The target is an HMA domain-containing protein from Poaceae, the grasses.

Target sequence: MLQQKIVIQLSMSCDKSRSKALTLAARAAGVTSMGITGDGRDQLEVVGDGVDPVCLVSCLRKKLGHAQII

Starting nanobody, numbered sequentially along the chain: QVQLVESGGGLVQPGGSLRLSCVASGFTLSSYSMNWFRQAPGKEREFVAGVDWNSDKTYYADSVKGRFTVSRDDAKNTVYLQMNSLKPEDTGVYYCKRNARSPAGNLWGQGTQVTVSS

Backbone model:
Amino acid sequence: MLQQKIVIQLSMSCDKSRSKALTLAARAAGVTSMGITGDGRDQLEVVGDGVDPVCLVSCLRKKLGHAQII
Amino acid sequence: QVQLVESGGGLVQPGGSLRLSCVASGFTLSSYSMNWFRQAPGKEREFVAGVDWNSDKTYYADSVKGRFTVSRDDAKNTVYLQMNSLKPEDTGVYYCKRNARSPAGNLWGQGTQVTVSS
Repeated sequence: MLQQKIVIQLSMSCDKSRSKALTLAARAAGVTSMGITGDGRDQLEVVGDGVDPVCLVSCLRKKLGHAQII
Repeated sequence: QVQLVESGGGLVQPGGSLRLSCVASGFTLSSYSMNWFRQAPGKEREFVAGVDWNSDKTYYADSVKGRFTVSRDDAKNTVYLQMNSLKPEDTGVYYCKRNARSPAGNLWGQGTQVTVSS
């Protein structure tokens, strides 16, 4: 069993930022489920197997600015 | 042969509805998370909606939430996207994508054109 749950705090929570975050997560290898969470709708939750969290965070930082695994 | 084939696109007026289908061949749909993406001319392909492999849990981009519904029918090996209250900004080519556990597991359909125009 290799199921991972990764939650990433995003610096922005506008519609465009959330759309880019979901697009990046949905393209990532190993991701089986994802969503936007948090009171500010500013956290990306990813569930999967074999997900590379460093690569995911790096891609998010390039597109959206600050992103941090929590 | 493993493939995804989308259908159901077309020209529709603002406020209208369309139902897209994505039929899987060569593999069992129920073993995979399935996503819909769309691409407007000159823009990057963006996530629209998805459904989890084992639980019917669904996910939507903010821009379509409340208007679009993704579903699957494992007996027909098909994923659907019901699109209601369509807007011109929904125009684009809609793609179905299989997510797999391995990095090599990306499978995309050929796409179906949706045009929302008065």

Every structure and every effect on binding we discuss is computed rather than measured.

## Variant 1: positions 59 and 99

We make two changes to the binder: Y to F at position 59, in CDR2, and N to Y at position 99, in CDR3. The predicted outcome for binding is a decline.

Originally, Y59 lies along target S33, M34 and G35 and hydrogen-bonds to that serine, while N99 hydrogen-bonds to the backbone of target V31. The replacements remove a hydroxyl and trade a small amide for a bulky ring. The variant cannot be placed reliably on the target, so we cannot say which matters. We keep the starting design.

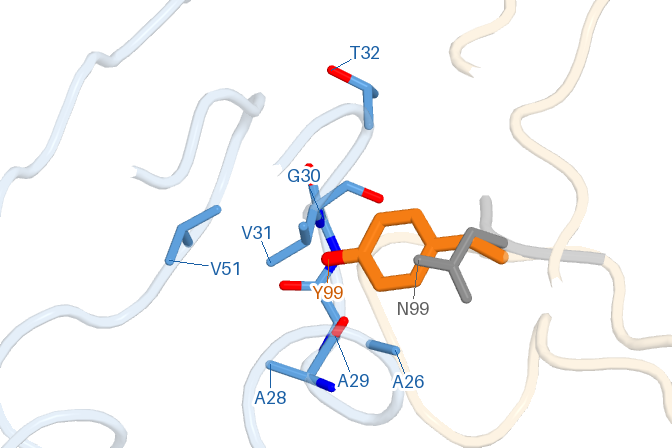
N to Y at position 99, laid onto the earlier design's pose, with the old side chain gray, the new one orange and target residues, including G30, V31 and T32, blue. Dashes in these pictures mark polar contacts in a single prediction; the text goes by what most predictions agree on, which may be fewer bonds.

## Variant 2: position 33

Put simply, S to A at position 33 is predicted to leave this binder sticking about as before.

This CDR1 serine touches target T32 and hydrogen-bonds to its backbone. Alanine keeps the touch but gives up the bond, and binder Y59 loses contact with target G35. The hydroxyl seems dispensable, but the replacement is not carried forward.

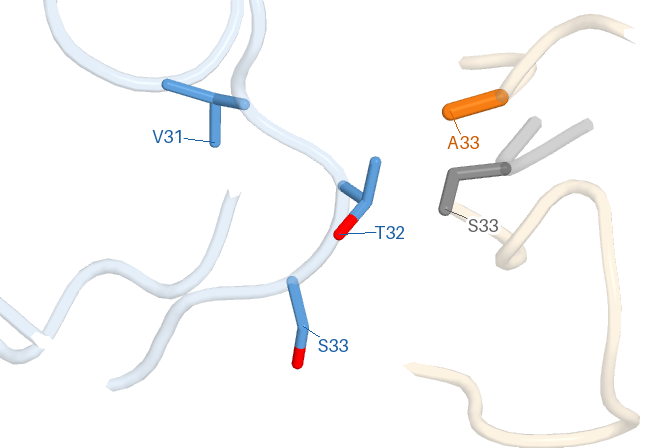
S to A at position 33, beside target V31, T32 and S33.

## Variant 3: positions 101 and 102

What happens to predicted binding with R to S at position 101 and S to D at position 102 is that it roughly stays put.

In CDR3, R101 forms a salt bridge with target D49, which the short serine only grazes. Position 102 goes from brushing target A29 to having no lasting partner. The bridge apparently contributes little, perhaps because water serves those charges nearly as well. The starting design stays.

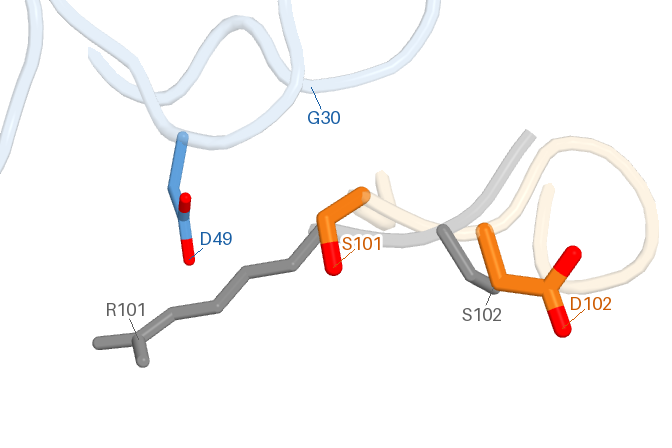
R to S at position 101 and S to D at position 102, with target G30 and D49.

## Variant 4: position 101

Now we make a single change, R to K at position 101. The computed outcome is essentially no change in binding.

Lysine, like arginine, is long and positive, and it preserves both the close contact and the salt bridge with target D49. We keep the arginine.

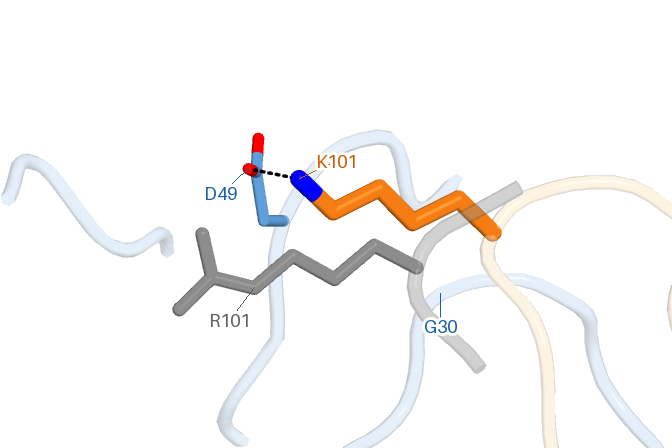
R to K at position 101, near target G30 and D49.

## Variant 5: positions 52 and 101

In short, D to F at position 52 with R to Y at position 101 is expected to make the binder stick less tightly.

Beforehand, D52 in CDR2 skims target T32 and S33, and R101 pairs with target D49. With two aromatic rings in their place, no trustworthy arrangement emerges. Since variant 3 tolerates losing that bridge, added bulk is a likelier cause, though we cannot tell at which position. Neither replacement is kept.

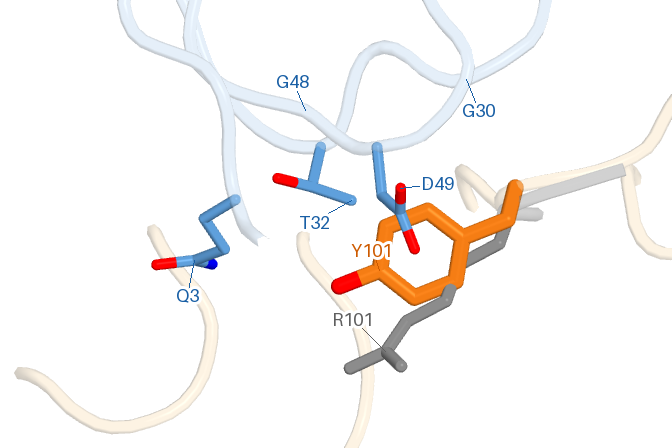
R to Y at position 101, with target Q3, G30, G48 and D49.

## Variant 6: position 99

With N to I at position 99, predicted binding goes down.

Isoleucine is branched and nonpolar, so its side chain cannot reproduce asparagine's hydrogen bond to the backbone of target V31. Its actual contacts are uncertain, because the complex is not modelled with confidence. Still, this lone replacement suggests that the site wants a polar partner, and that position 99 could account for variant 1. N99 stays.

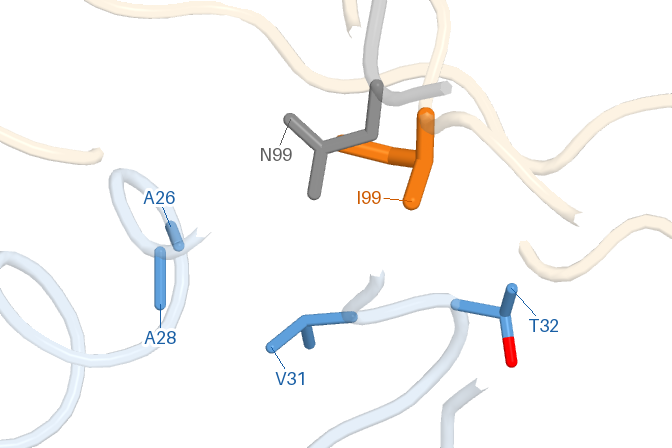
N to I at position 99, among target A26, A28, V31 and T32.

## Variant 7: positions 103 and 106

Two changes go into CDR3: P to A at position 103 and N to E at position 106. The predicted outcome is a large improvement in binding.

P103 rests against target A29, whereas alanine finds no regular partner. N106 hardly reaches target R27, but the longer, negative glutamate forms a salt bridge with it. That looks useful, since the starting binder puts its own positive R45 near this arginine.

Elsewhere, binder D52 settles against target T32, binder Y59 bonds to that threonine's backbone, and binder A100 meets target A29, while the bridge from binder E44 to target K63 disappears. The new charge pair is a tempting explanation, but removing proline may also let the loop resettle. Both replacements enter the best design so far.

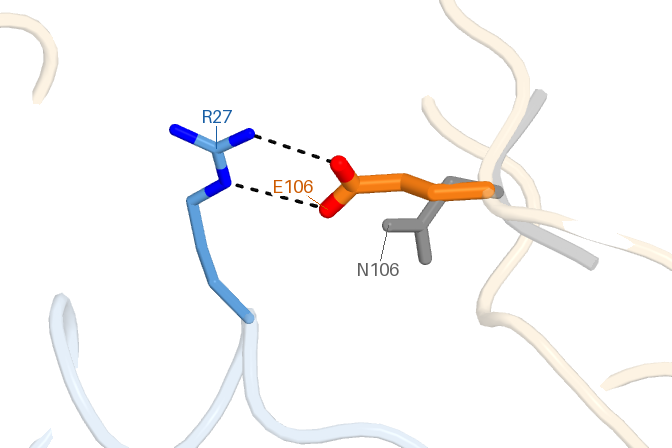
N to E at position 106, with target R27.

## Variant 8: positions 33 and 52

Simply put, S to A at position 33 with D to N at position 52 leaves the modelled grip about the same as in the best design so far.

Alanine again touches target T32 without the backbone hydrogen bond. N52 makes only glancing contact with that threonine, where aspartate sits snugly, and binder K57 picks up contact with target S33. The effects could be negligible or could cancel. We adopt neither replacement.

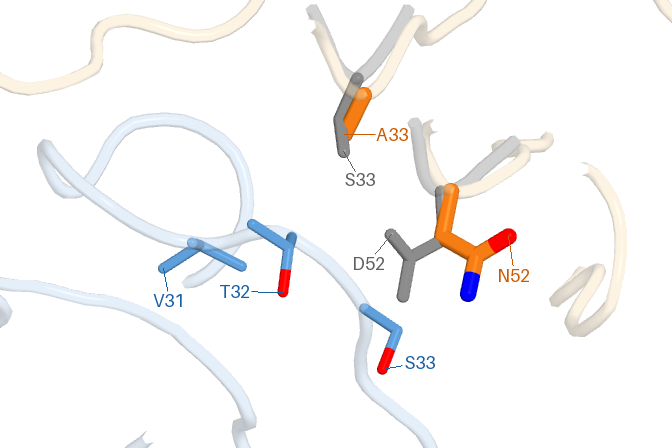
S to A at position 33 and D to N at position 52, beside target V31, T32 and S33.

## Variant 9: positions 52, 54 and 106

What happens with D to F at position 52, N to G at position 54 and E to D at position 106 is that predicted binding falls steeply.

F52 covers target T32 and also S33, while binder Y59 loses its bond to the former and its contact with the latter. Position 54 has no consistent partner either way. D106 keeps the negative charge but is one carbon shorter, and the salt bridge to target R27 is gone. Reach probably matters, although the ring at 52 may share the blame. We discard all three.

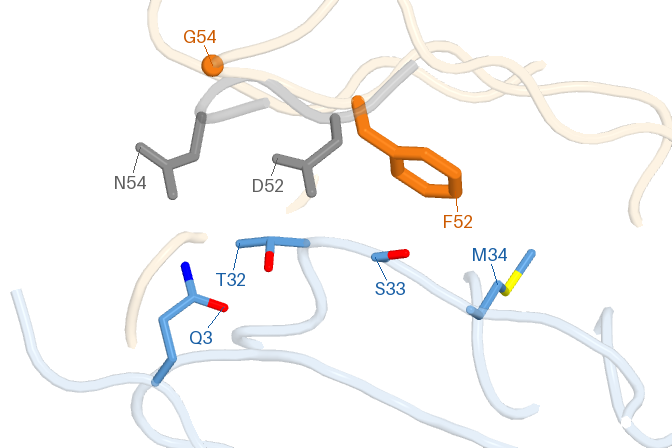
D to F at position 52 and N to G at position 54, with target Q3, T32, S33 and M34.

## Variant 10: positions 35, 99 and 100

We make three changes: N to Y at position 35, N to Q at position 99 and A to I at position 100. The computed result is a decline in binding.

In CDR1, position 35 goes from grazing target A26 to pressing against it and target M34. Q99 retains the backbone bond to target V31, and I100 adds contact with target R27. Yet binder S33 and D52 both stop nestling against target T32. The larger side chains may gain their contacts by displacing others. None is retained.

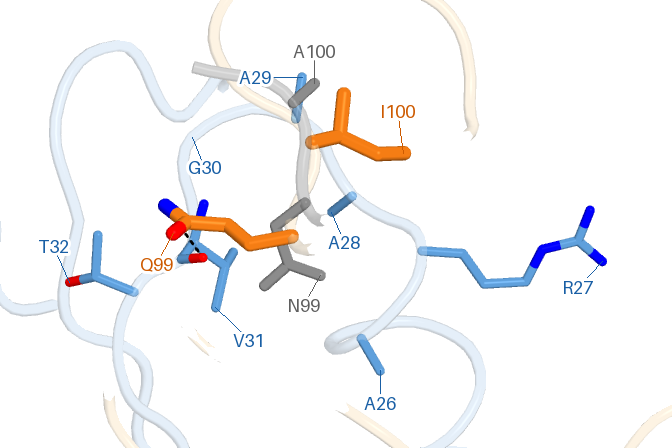
A to I at position 100 and N to Q at position 99, along target A26 through T32.

## Variant 11: position 33

Put plainly, S to A at position 33 is predicted to make this binder stick more tightly.

Once more, alanine keeps contact with target T32 and drops the hydrogen bond, so the contacts do not explain the gain. The same replacement is neutral in variant 2, suggesting that its value depends on the altered CDR3. And variant 8 differs from this one only by N52, which implies that aspartate is preferable there. A33 joins the best design so far.

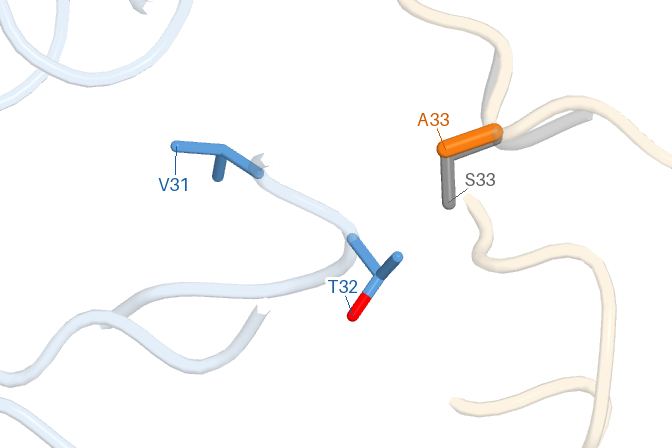
S to A at position 33, next to target V31 and T32.

## Variant 12: positions 54, 59 and 100

With N to S at position 54, Y to Q at position 59 and A to V at position 100, computed binding drops sharply.

Y59 spreads across target T32, S33 and M34. Glutamine holds only M34, although it hydrogen-bonds to that residue's backbone. V100 keeps the main-chain bond to target G30 but loses target A29, and S54 gives up a faint touch on target M1. Plausibly, a flexible amide cannot substitute for a broad ring, but the replacements are not separated here. We leave them behind.

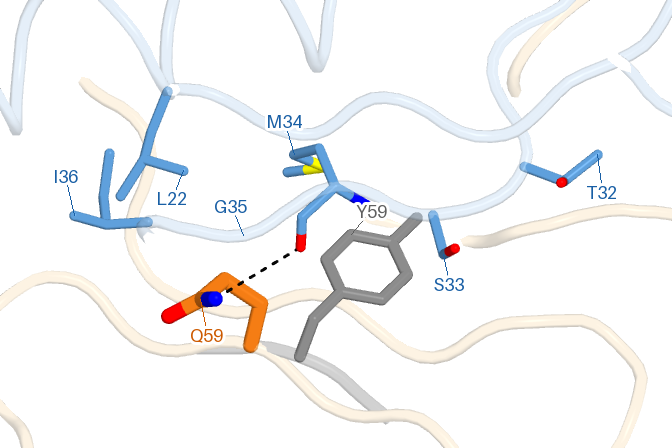
Y to Q at position 59, with target L22 and T32 through I36.

## Variant 13: position 99

One change is made, N to L at position 99. The predicted outcome for binding is a large decline.

Leucine resembles asparagine in shape but has no amide to offer the backbone of target V31, and the variant finds no convincing position on the target. As with isoleucine, covering a polar backbone group without bonding to it may be costly. We keep N99.

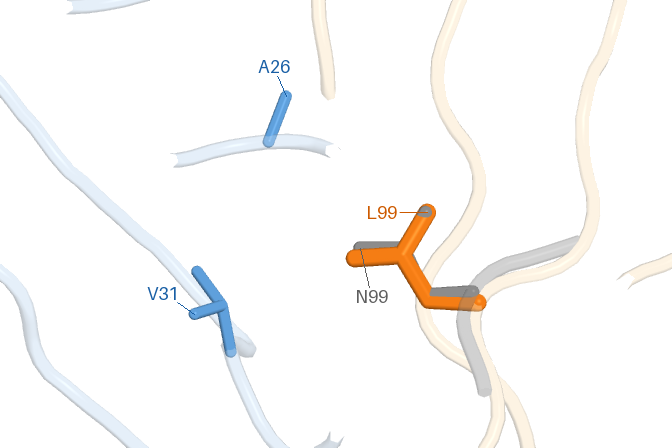
N to L at position 99, laid onto the earlier design's pose, with target A26 and V31.

## Variant 14: positions 53, 54 and 59

Taken together, W to N at position 53, N to Q at position 54 and Y to F at position 59 are expected to tighten the binder's hold.

All three sit in CDR2. W53 leans on target M1 and T32, while the smaller asparagine just skims T32. Position 54 trades its faint touch on target M1 for a hydrogen bond to target Q3, plausibly through glutamine's extra length. F59 loses tyrosine's contact and backbone bond with target T32 but keeps a ring over target S33 and M34. The credit belongs to the set, which gives us a new best design so far.

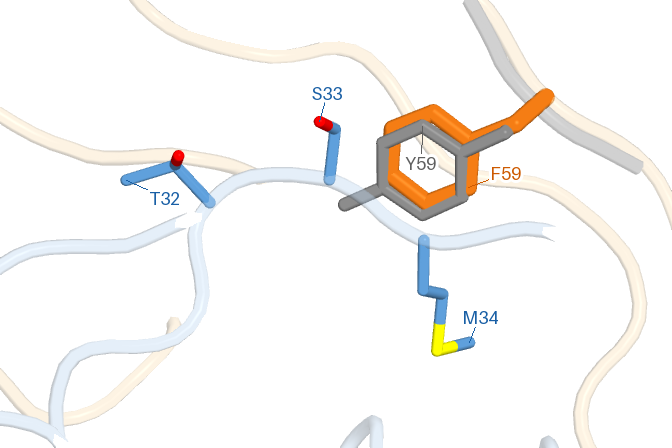
Y to F at position 59, beside target T32, S33 and M34.

## Variant 15: positions 52, 59 and 100

What happens with D to N at position 52, F to Y at position 59 and A to P at position 100 is that modelled binding goes far down.

N52 again loosens contact with target T32. Y59 still covers target S33 and M34, and P100 preserves alanine's contacts with target A29 and G30. However, hydrogen bonds vanish elsewhere, from binder E46 to target S19 and from binder Q54 to target Q3. The binder may sit differently, but the local contacts hardly explain so large a drop. Nothing carries forward.

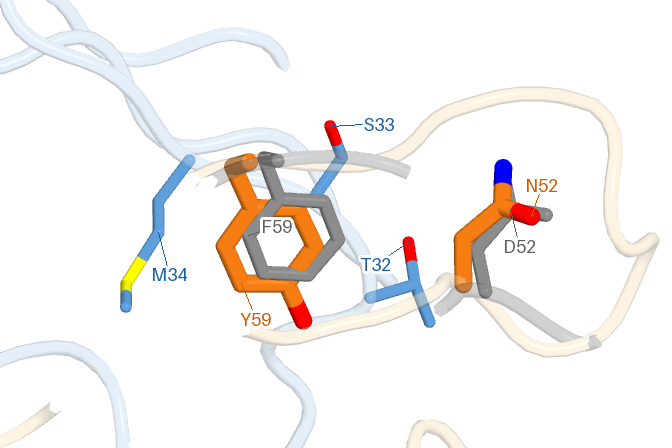
F to Y at position 59 and D to N at position 52, with target T32, S33 and M34.

## Variant 16: position 97

We change K to Y at position 97, at the base of CDR3. The predicted outcome is about the same binding.

Lysine's hydrogen bond to the backbone of target A26 gives way to a ring against target R27. Binder N99 gains a bond to the backbone of target A28, and binder R101 bridges to target D49, but binder D52 loses target T32. It looks like an even trade, and K97 stays.

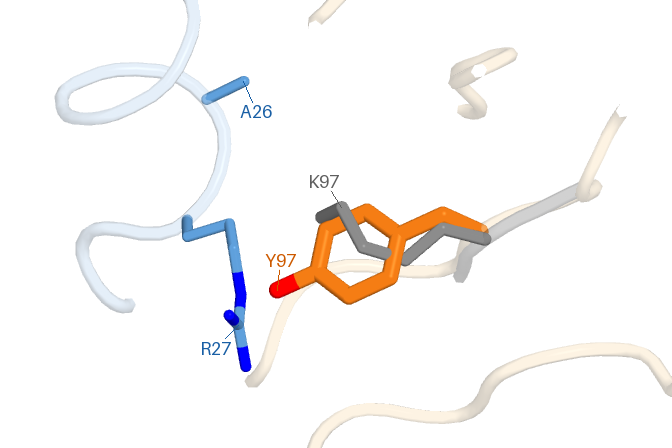
K to Y at position 97, near target A26 and R27.

## Variant 17: positions 35 and 59

In brief, N to A at position 35 with F to V at position 59 is predicted to make the binder stick less tightly.

A35 loses a marginal contact with target A26. Valine reaches target M34 but, unlike phenylalanine, misses target S33. Binder E46 and D52 also let go of target S19 and T32, respectively. Being hydrophobic may not suffice at position 59, though position 35 could contribute. We keep neither replacement.

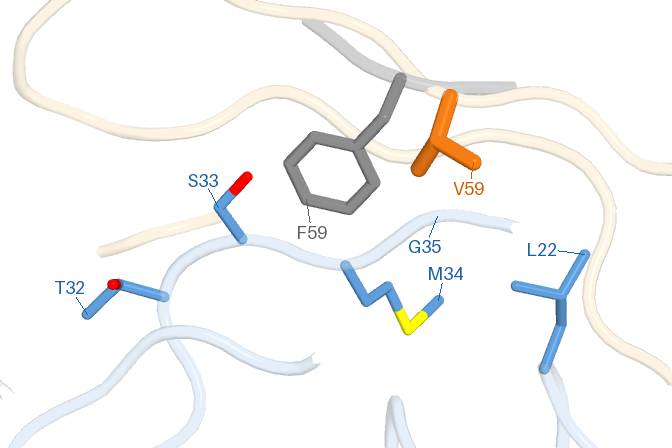
F to V at position 59, with target L22, S33 and M34.

## Variant 18: position 59

With F to N at position 59, expected binding goes down.

Asparagine still touches target S33 and M34, and even adds a hydrogen bond to the methionine's backbone, while binder Q54 loses its bond to target Q3. This isolated replacement suggests that a broad ring suits the strand better than an extra polar bond, perhaps by also steadying CDR2. F59 stays.

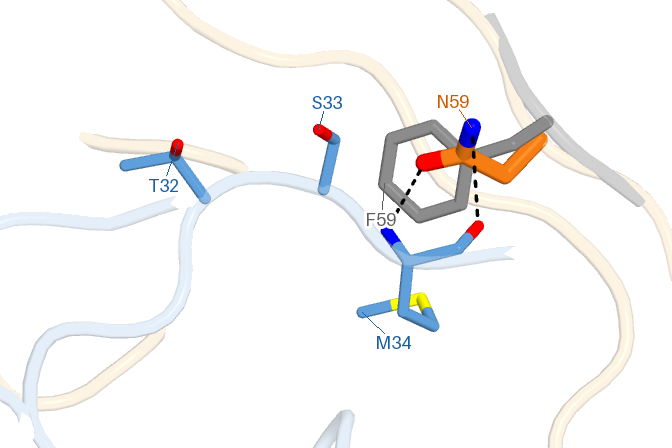
F to N at position 59, beside target T32, S33 and M34.

## What this target wants

The best design overall is variant 14, predicted to bind far better than the start. It carries A33, N53, Q54, F59, A103 and E106, and its interface is modelled with confidence.

Its sequence: QVQLVESGGGLVQPGGSLRLSCVASGFTLSSYAMNWFRQAPGKEREFVAGVDNQSDKTFYADSVKGRFTVSRDDAKNTVYLQMNSLKPEDTGVYYCKRNARSAAGELWGQGTQVTVSS

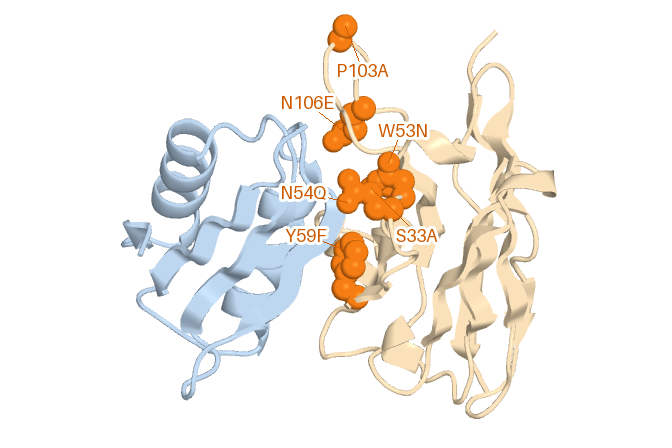
The whole final complex, with the target pale blue, the binder pale orange and side chains that differ from the start as orange spheres.

So what do the predictions favor? On the target's helical face, they favor a negative side chain long enough to reach target R27, supplied by E106 and introduced together with A103. The binder's framework, never varied here, supports it: F37, F47 and W108 lay aromatic rings over target L22, T23, A26, R27 and M34, E46 bonds to target S19, and D62 pairs with target R18 and R41.

Along the target's loop, they favor a compact amide at binder position 99 for the backbone of target V31, with a small alanine at 100 bonding through its main chain to target G30. Along the strand, they favor A33 and D52 against target T32, and a phenylalanine at 59 over target S33 and M34, accompanied by N53 and a Q54 that reaches target Q3. Binder positions 97 and 101 appear more forgiving.

The predictions argue against hydrophobic replacements at 99 and against giving up the ring at 59. Less directly, they discourage a shorter acid at 106 and extra bulk at 52 or 100. Throughout, they favor side chains whose length, shape and polarity fit the site over ones that simply add contacts.